Q: What are the target and the starting design, and how do they sit together?

Target, a bacterial serine aminopeptidase S33 domain-containing protein: MPNYEEFDRDPELLTFIFYPRRGVDPCPSYASDVIIQAADEIFISCRFYSVDAGNPWILYFHGNGEIASDYDQIAPFYLQKKINLVVADYRGYGLSSGMPSLGNMLEDCHPIFTAVRKELSRQGYAGKLWIMGRSLGSLSALELAASHPDEINGIILESGFTSILPILRHLFLPPLADQSLLEQIRKEASELVGKIFLPALVIHGDRDTLVPLQEGRNLYEGLGSSQKRLLIIPNSDHNTIIFTHPDLYFGAISEFIEKTV

Starting nanobody: QVQLQESGGGLVQAGGSLRLSCAASGSISELRILGWYRQAPGKLRELVAAINNLDVLLYADSVKGRFTISRDNAKNTVYLQMNSLKAEDTAVYYCNALRVSGRFDNLYWGQGTQVTVSS

The predicted pose of the binder on its target:
Amino acid sequence: MPNYEEFDRDPELLTFIFYPRRGVDPCPSYASDVIIQAADEIFISCRFYSVDAGNPWILYFHGNGEIASDYDQIAPFYLQKKINLVVADYRGYGLSSGMPSLGNMLEDCHPIFTAVRKELSRQGYAGKLWIMGRSLGSLSALELAASHPDEINGIILESGFTSILPILRHLFLPPLADQSLLEQIRKEASELVGKIFLPALVIHGDRDTLVPLQEGRNLYEGLGSSQKRLLIIPNSDHNTIIFTHPDLYFGAISEFIEKTV
Amino acid sequence: QVQLQESGGGLVQAGGSLRLSCAASGSISELRILGWYRQAPGKLRELVAAINNLDVLLYADSVKGRFTISRDNAKNTVYLQMNSLKAEDTAVYYCNALRVSGRFDNLYWGQGTQVTVSS
């Protein structure tokens, strides 16, 4: 993973990078919450959505400002395609303990992956897992895909980017003083993405003003995968990407999962 | 929808002070980040100061100790107090805000107000 230690040493800066929101909506009938331990005294809440646990599962890392229960009304679109979903909350989000940092977000995805697989095995599912990341969550998805390629069937990246740097620039954060540090982070992130050979689906809106489409193109081009697709959703932005053409969006995900079983 | 309107710009002598105001059309208490940016002719837009919903403040190094960002939630207004002004502070100053509501993130910009510092 890229070395974000310089950003993590500034707790006040982290309050501009992360938008944690505590809380949870009651589980709908097709959902259940599982609390896992990611580190000493650190507990992560995951919301599992399924109607048939034997169907394929996506482990999903949400965008900044979101929490797992925000997906209660989105999950049915996956379930209708016979795709189950697990949404994980970063530290400080939803019911998860602690405070978020760039380092712990990337570190925690590993114990989350292990615990989700263990829980799915307990439910009788021994099959394949797909990893998906939206926006900020694309960094967690990329970290997992690079580290656990033999345990993952494919990666899906919505409104994604290769490193945190475009988000820092776009979100009013002061420029980092050290250009050599910024270049090192760009190189480390590019190298990580280039070592991902899993099947990949990159989805981006053509009107996205928070994460410009060029970031999605750069991510797509940087992936080392021989089986990869860039899907551009027309007339869609960061917020509307799943709503403007839902048949196109969910259809592409369903097709991707079927081809990579 | 949030509309942002800056005011308080103008011509000032070096060493002087100005206070910029940014009036929002809605409540600013729920906005995640409020900030001031500036752009001089032929230069890129740069951050001047920001305040988040936890009242944590950020300043560009070039303005630390001279500029102060603050907000008044009752008036839905964010301020930039600029003291000890220098010719290098000459720019159009923009108010900016980020709203975050679940999956819905919106970035709003004001139209800008000119600040000119004469020597």
């Amino acid at each position: 993973m890229p070395n974000y230690e310089e950003f993590d040493r500034d707790p006040e800066l982290l309050t501009f990078i992360f938008y944690p929101r505590r809380g949870v909506d009651p589980c709908p009938s097709y959902a259940s919450d599982v609390i896992i331990q990611a580190a000493d005294e650190i507990f992560i809440s995951c919301r599992f959505y399924s109607v048939d646990a034997g169907n394929p599962w996506i482990l999903y890392f949400h965008g900044n400002g979101e929490i797992a229960s925000d997906y209660d009304q989105i999950a049915p679109f996956y379930l209708q395609k016979k795709i189950n979903l697990v949404v994980a909350d970063y530290r400080g989000y939803g019911l998860s303990s602690g405070m978020p940092s760039l380092g712990n977000m990337l570190e925690d995805c590993h114990p989350i992956f292990t615990a989700v697989r263990k829980e799915l095995s307990r439910q009788g599912y021994a099959g394949k897992l797909w990893i998906m990341g939206r926006s900020l969550g694309s960094l967690s998805a990329l970290e997992l895909a690079a580290s656990h390629p033999d345990e993952i069937n494919g990666i899906i990246l919505e409104s994604g980017f290769t490193s945190i740097l475009p988000i820092l620039r776009h979100l009013f954060l002061p420029p980092l003083a050290d250009q050599s540090l910024l270049e090192q982070i760009r190189k480390e992130a590019s190298e990580l993405v280039g070592k991902i050979f899993l099947p990949a689906l990159v989805i981006h809106g053509d009107r996205d003003t928070l994460v410009p489409l060029q970031e999605g193109r750069n991510l797509y081009e940087g992936l080392g995968s021989s089986q990869k697709r860039l899907l551009i959703i027309p007339n869609s932005d960061h917020n509307t990407i799943i709503f403007t053409h839902p048949d196109l969006y969910f259809g592409a995900i369903s097709e991707f999962i079927e081809k990579t079983v | 929808q949030v509309q942002l309107q800056e005011s308080g710009g103008g011509l000032v002598q070096a060493g002087g002070s100005l206070r910029l105001s940014c009036a929002a059309s809605g409540s600013i208490s729920e906005l995640r980040i409020l900030g001031w940016y500036r752009q001089a002719p032929g230069k890129l837009r740069e951050l001047v100061a920001a305040i988040n919903n936890l009242d944590v403040l950020l300043y560009a190094d070039s303005v630390k100790g001279r500029f102060t960002i603050s907000r008044d939630n009752a008036k839905n207004t964010v301020y930039l107090q600029m003291n000890s002004l220098k010719a290098e502070d000459t720019a159009v100053y923009y108010c900016n805000a980020l709203r975050v509501s679940g999956r819905f993130d919106n970035l709003y910009w004001g139209q800008g107000t000119q600040v000119t510092v004469s020597s």

A: Every structure and effect here is a model's prediction, with no binding measurements behind it. Numbering is sequential along each chain, not by an antibody scheme.

The nanobody's CDR2 lies against a target helix bearing Glu12, Thr15 and Phe16. Its framework, CDR1 and CDR3 surround the target's loop residue Phe172, and both CDRs also meet Tyr19. From CDR3, Arg103 forms a salt bridge with the target's Glu158.

Q: Each round modifies the incumbent, the best design so far. What does leucine 98 to glycine do in CDR3?

A: It is expected to reduce affinity sharply. Leu98 rests against the target's Tyr19, whereas the glycine variant cannot be placed reliably. Losing a hydrophobic side chain and loosening the backbone may both contribute.

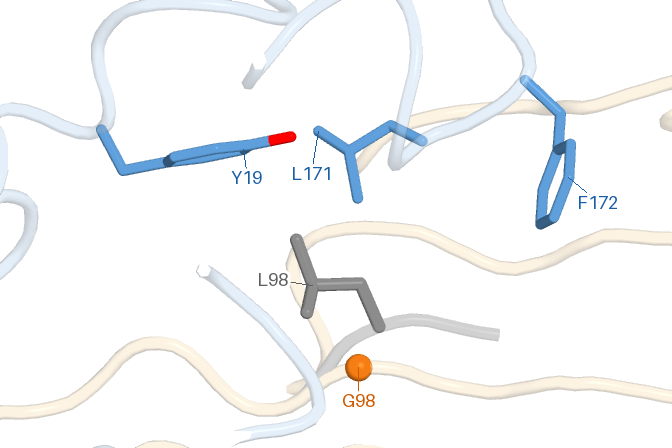
Leucine 98 to glycine near Tyr19, Leu171 and Phe172, with the old side chain gray, the new residue orange and target residues blue. In every panel, a dashed line is a polar contact in that particular model; the discussion ignores those that don't recur across predictions.

Q: And leucine 98 to methionine?

A: The predicted effect is negative. Methionine keeps the target's Tyr19 and adds Leu171, but the binder's Asn96 and Leu107 leave Phe172. The longer, flexible chain may disturb their packing.

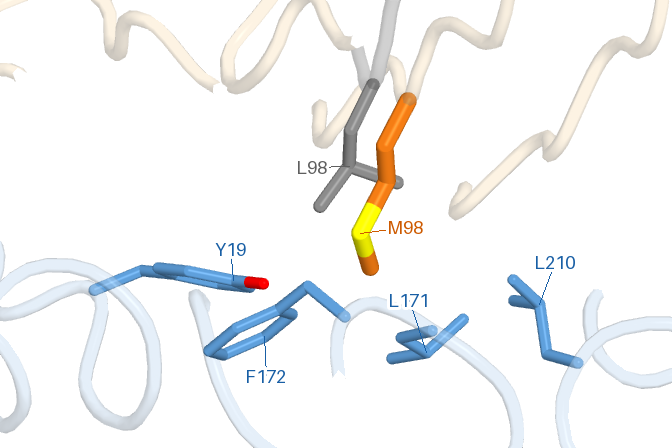
Leucine 98 to methionine, with target Tyr19, Leu171 and Phe172.

Q: What about glycine 102 to serine, also in CDR3?

A: It is predicted to be neutral. Glycine only grazes the target, while serine hydrogen-bonds to its Asp70. The binder's Leu47 loses Leu173, perhaps offsetting that gain, and the incumbent stays.

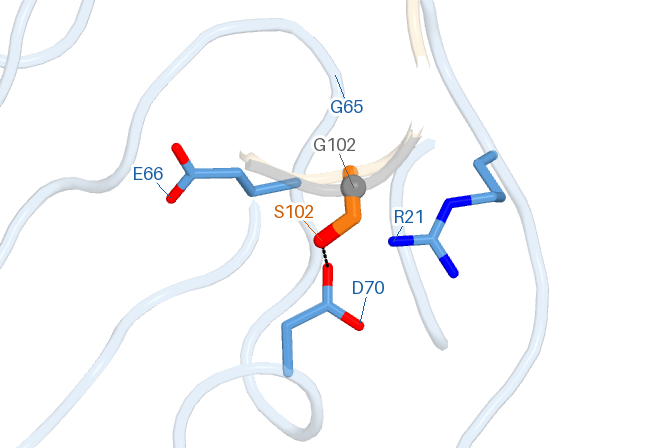
Glycine 102 to serine, with target Arg21, Glu66 and Asp70.

Q: Valine 100 to isoleucine, in the same loop?

A: This variant is expected to be a weaker binder. Either residue meets the target's Tyr19, but binder Leu58 now loses Pro174 and binder Arg103 loses Ile242. The extra bulk may nudge the whole nanobody.

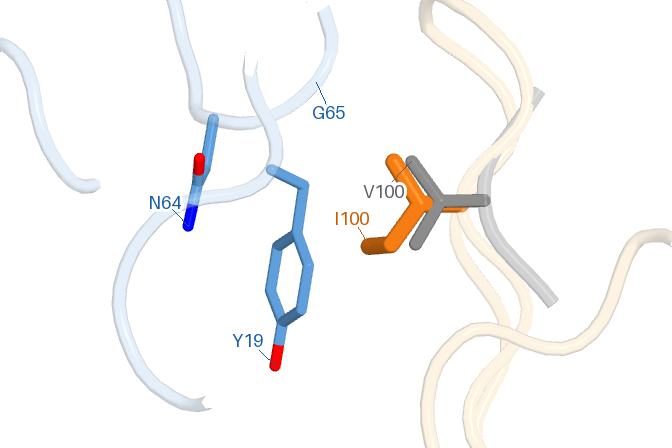
Valine 100 to isoleucine, with target Tyr19, Asn64 and Gly65.

Q: How does leucine 58 to phenylalanine fare in CDR2?

A: It is predicted to be deleterious. Leucine bridges the target's Phe16 and Pro174; the ring trades Phe16 for Pro175, and binder Leu47 loses Pro174. A rigid aromatic seems to fit this gap less well.

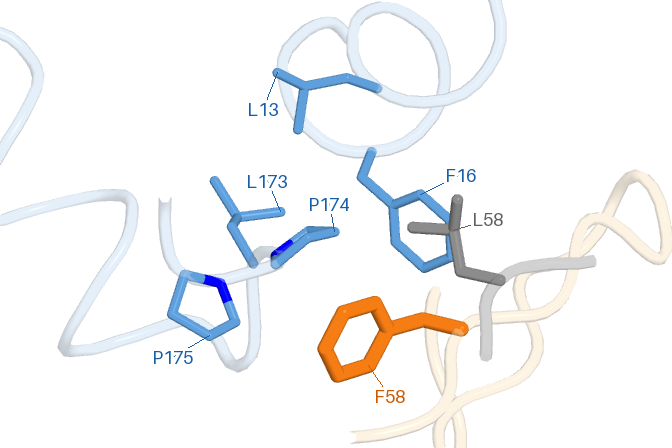
Leucine 58 to phenylalanine, with target Phe16, Pro174 and Pro175.

Q: And asparagine 53 to tyrosine, nearby?

A: The substitution is predicted to be harmless, but is not adopted. Asparagine has no consistent partner, and tyrosine merely brushes the target's Thr15, Phe18, Tyr19 and Pro20, probably burying too little surface to help.

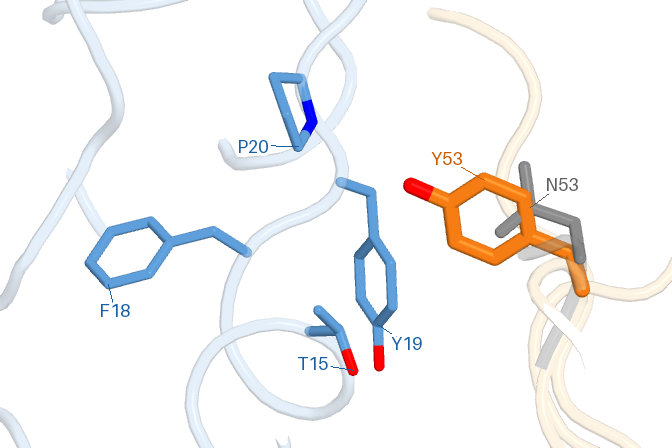
Asparagine 53 to tyrosine, with target Thr15, Phe18, Tyr19 and Pro20.

Q: What happens with leucine 58 to proline?

A: The predicted effect is strongly negative. Where leucine joins the target's Phe16 and Pro174, proline yields no trustworthy complex. It has less reach and no backbone amide hydrogen, so it may distort this stretch of CDR2.

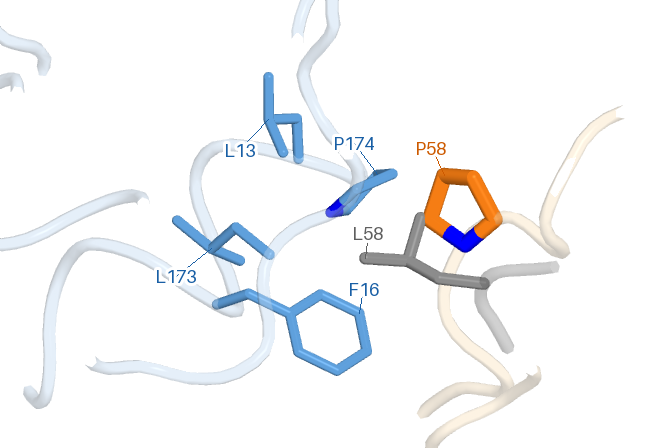
Leucine 58 to proline, laid onto the earlier design's pose, with target Phe16 and Pro174.

Q: Asparagine 106 to glycine, in CDR3?

A: Affinity is expected to stay about the same. Asparagine only skims the target's Asn239 and glycine has no lasting contact, so there is apparently little to lose. The incumbent remains.

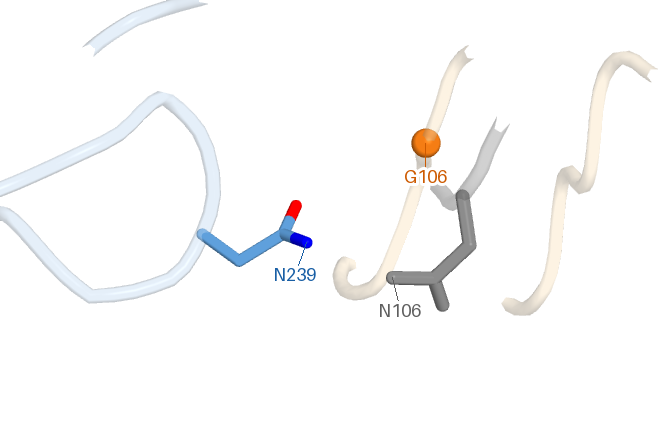
Asparagine 106 to glycine, with target Asn239.

Q: What of valine 56 to isoleucine, in CDR2?

A: This is predicted to be neutral and is not kept. Isoleucine retains valine's contacts with the target's Glu12 and Phe16 and adds Thr15. That helix face seems to accommodate either branched side chain.

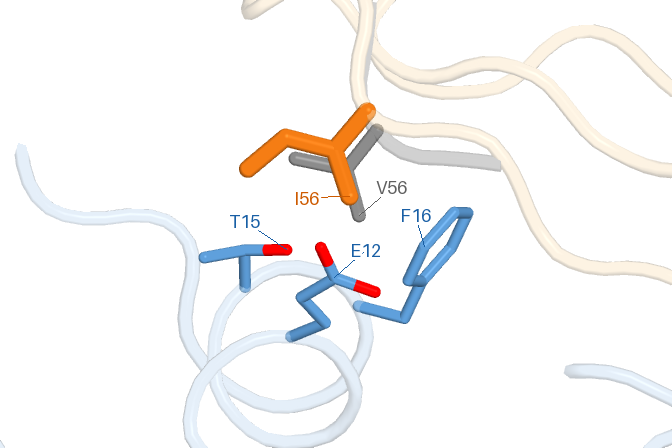
Valine 56 to isoleucine, with target Glu12, Thr15 and Phe16.

Q: And isoleucine 33 to alanine, in CDR1?

A: It is expected to enhance affinity, and the variant becomes the incumbent. Isoleucine touches the target's Phe16 and Phe172, alanine only Phe172. Binder Ala50 now reaches Phe172 and binder Leu107 meets His170. A smaller side chain may let the surfaces settle together, despite lost hydrogen bonds from binder Tyr37 to the Phe172 backbone and from binder Arg103 to Tyr71.

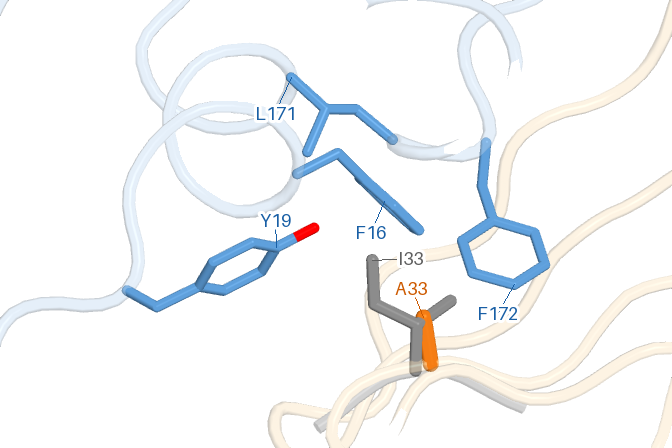
Isoleucine 33 to alanine, with target Phe16, Tyr19 and Phe172.

Q: What does serine 101 to glycine do in CDR3?

A: It is predicted to be harmful. Serine has no regular partner, and glycine just grazes the target's Gly65. Neighboring Gly102 gains a backbone hydrogen bond to Gly65, but binder Arg103 loses one to Arg134 and binder Phe104 leaves Phe243. Serine may help hold the loop's shape.

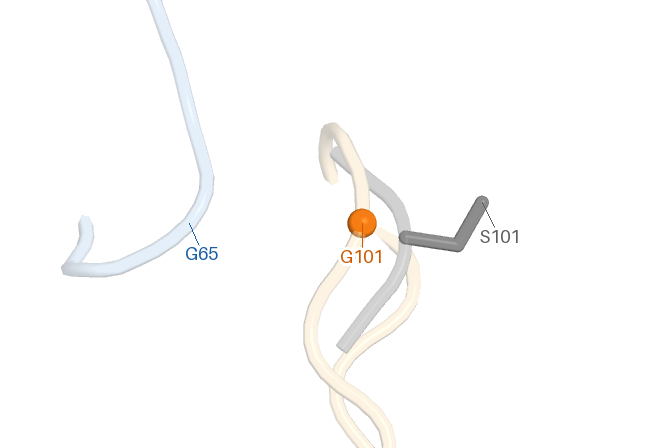
Serine 101 to glycine, with target Gly65.

Q: Phenylalanine 104 to valine, further along that loop?

A: The predicted effect is negligible, so phenylalanine stays. Valine keeps the target's Asn239 but gives up Phe243. The hydrogen bonds from binder Tyr37 to Phe172 and binder Arg103 to Tyr71 return, possibly compensating.

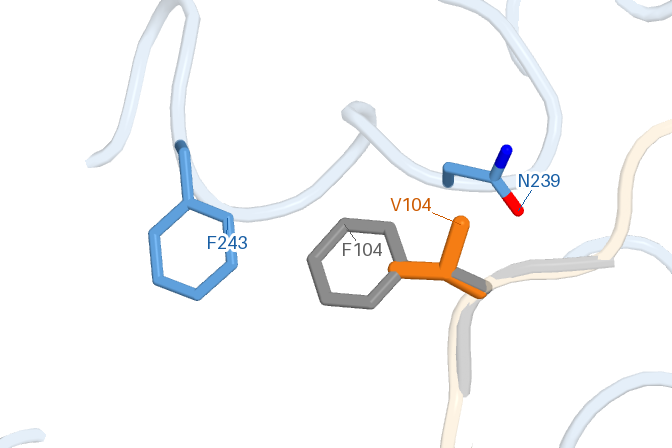
Phenylalanine 104 to valine, with target Asn239 and Phe243.

Q: How about arginine 32 to leucine, in CDR1?

A: The result is expected to be a much weaker binder. Both side chains lie against the target's Tyr19, and the binder even gains contacts elsewhere, so the contacts do not explain the drop.

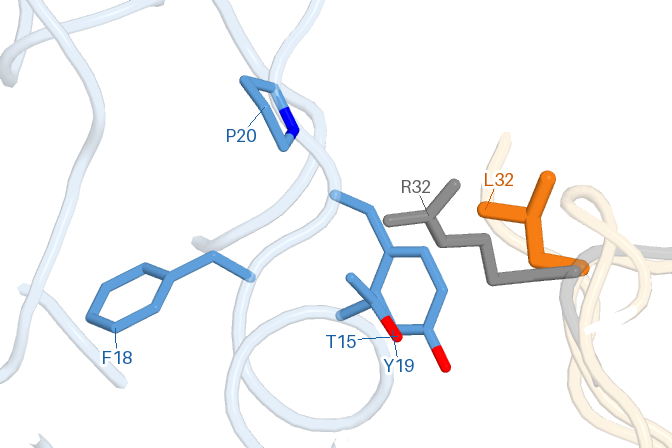
Arginine 32 to leucine, with target Thr15, Phe18 and Tyr19.

Q: And aspartate 105 to phenylalanine, in CDR3?

A: This substitution is predicted to be beneficial and joins Ala33 in the incumbent. Aspartate touches the target's Leu210 and hydrogen-bonds through its backbone to Asn239. Phenylalanine preserves both interactions and also reaches Tyr19, Asn64 and Leu171. The ring probably fills a largely hydrophobic space that suits a charged group poorly.

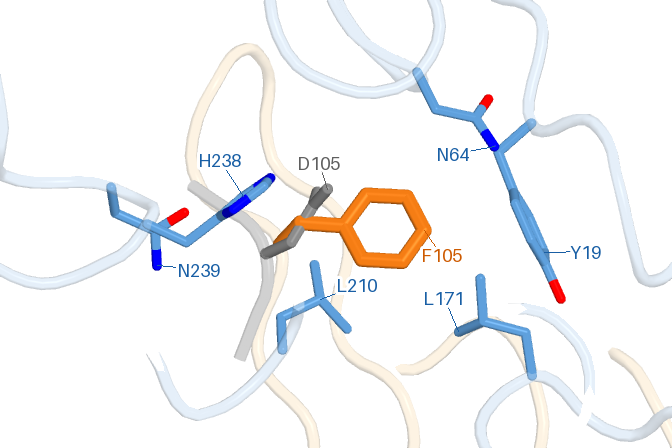
Aspartate 105 to phenylalanine, with target Tyr19, Asn64, Leu171 and Leu210.

Q: What about arginine 32 to alanine?

A: It is predicted to be helpful, and is carried forward. Alanine still meets the target's Tyr19, and binder Asn52 gains a hydrogen bond to the Thr15 backbone. Removing the charge seems an insufficient explanation, since leucine does that too. Small size may matter, although the leucine variant lacks Phe105, which blurs the comparison.

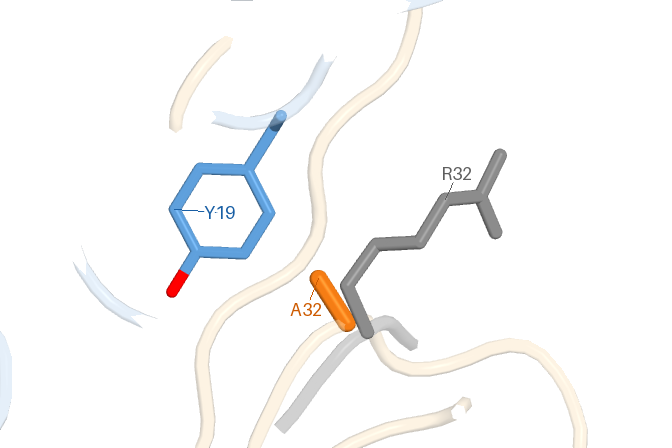
Arginine 32 to alanine, with target Tyr19.

Q: And leucine 98 to phenylalanine?

A: It is expected to reduce affinity. Leu98 by now touches the target's Tyr19, Leu171 and Phe172, as does the ring. However, binder Tyr37 loses its packing and hydrogen bond with His170, and binder Glu46 leaves Pro175. The bulkier group may push that stretch of the target away from the framework.

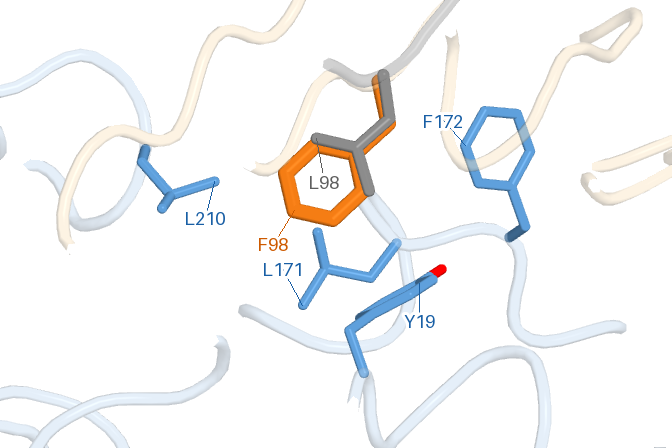
Leucine 98 to phenylalanine, with target Tyr19, Leu171 and Phe172.

Q: Which design is best overall?

A: The one combining isoleucine 33 to alanine, aspartate 105 to phenylalanine and arginine 32 to alanine. It is expected to be a much stronger binder than the starting design, and its interface is predicted with confidence.

Final sequence: QVQLQESGGGLVQAGGSLRLSCAASGSISELAALGWYRQAPGKLRELVAAINNLDVLLYADSVKGRFTISRDNAKNTVYLQMNSLKAEDTAVYYCNALRVSGRFFNLYWGQGTQVTVSS

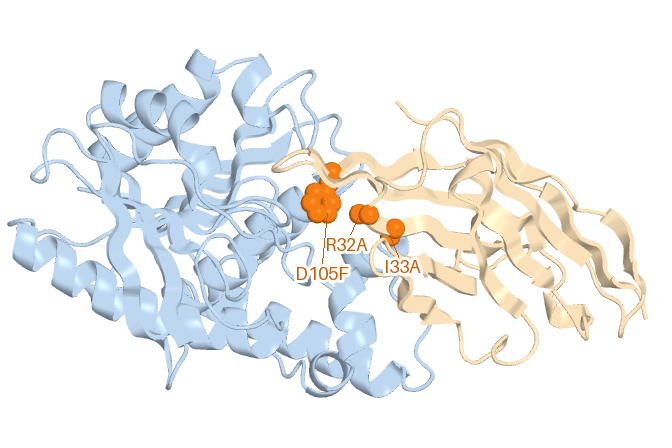
The whole final complex, with the target pale blue, the binder pale orange and side chains that differ from the start as orange spheres.

Q: What does this target want from a binder?

A: The predictions favor close hydrophobic packing around the target's Phe16, Tyr19 and Leu171 to Pro175. On the binder, that means small alanines at 32 and 33, leucines at 58 and 98, valine at 100, and phenylalanine at 105 reaching toward the target's Tyr19 and Leu210.

Polar contacts in the final model include binder Tyr37 with the target backbone around His170, binder Asn52 with Thr15, and salt bridges from binder Arg103 to Glu66 and Glu158. None of those binder residues is varied, so their worth is untested. Binder positions 53, 56, 102, 104 and 106 tolerate the substitutions tried.

The predictions argue against leucine at 32, phenylalanine or proline at 58, glycine, methionine or phenylalanine at 98, isoleucine at 100 and glycine at 101. They favor added bulk where it seems to fill space without displacing neighbors, as at 105.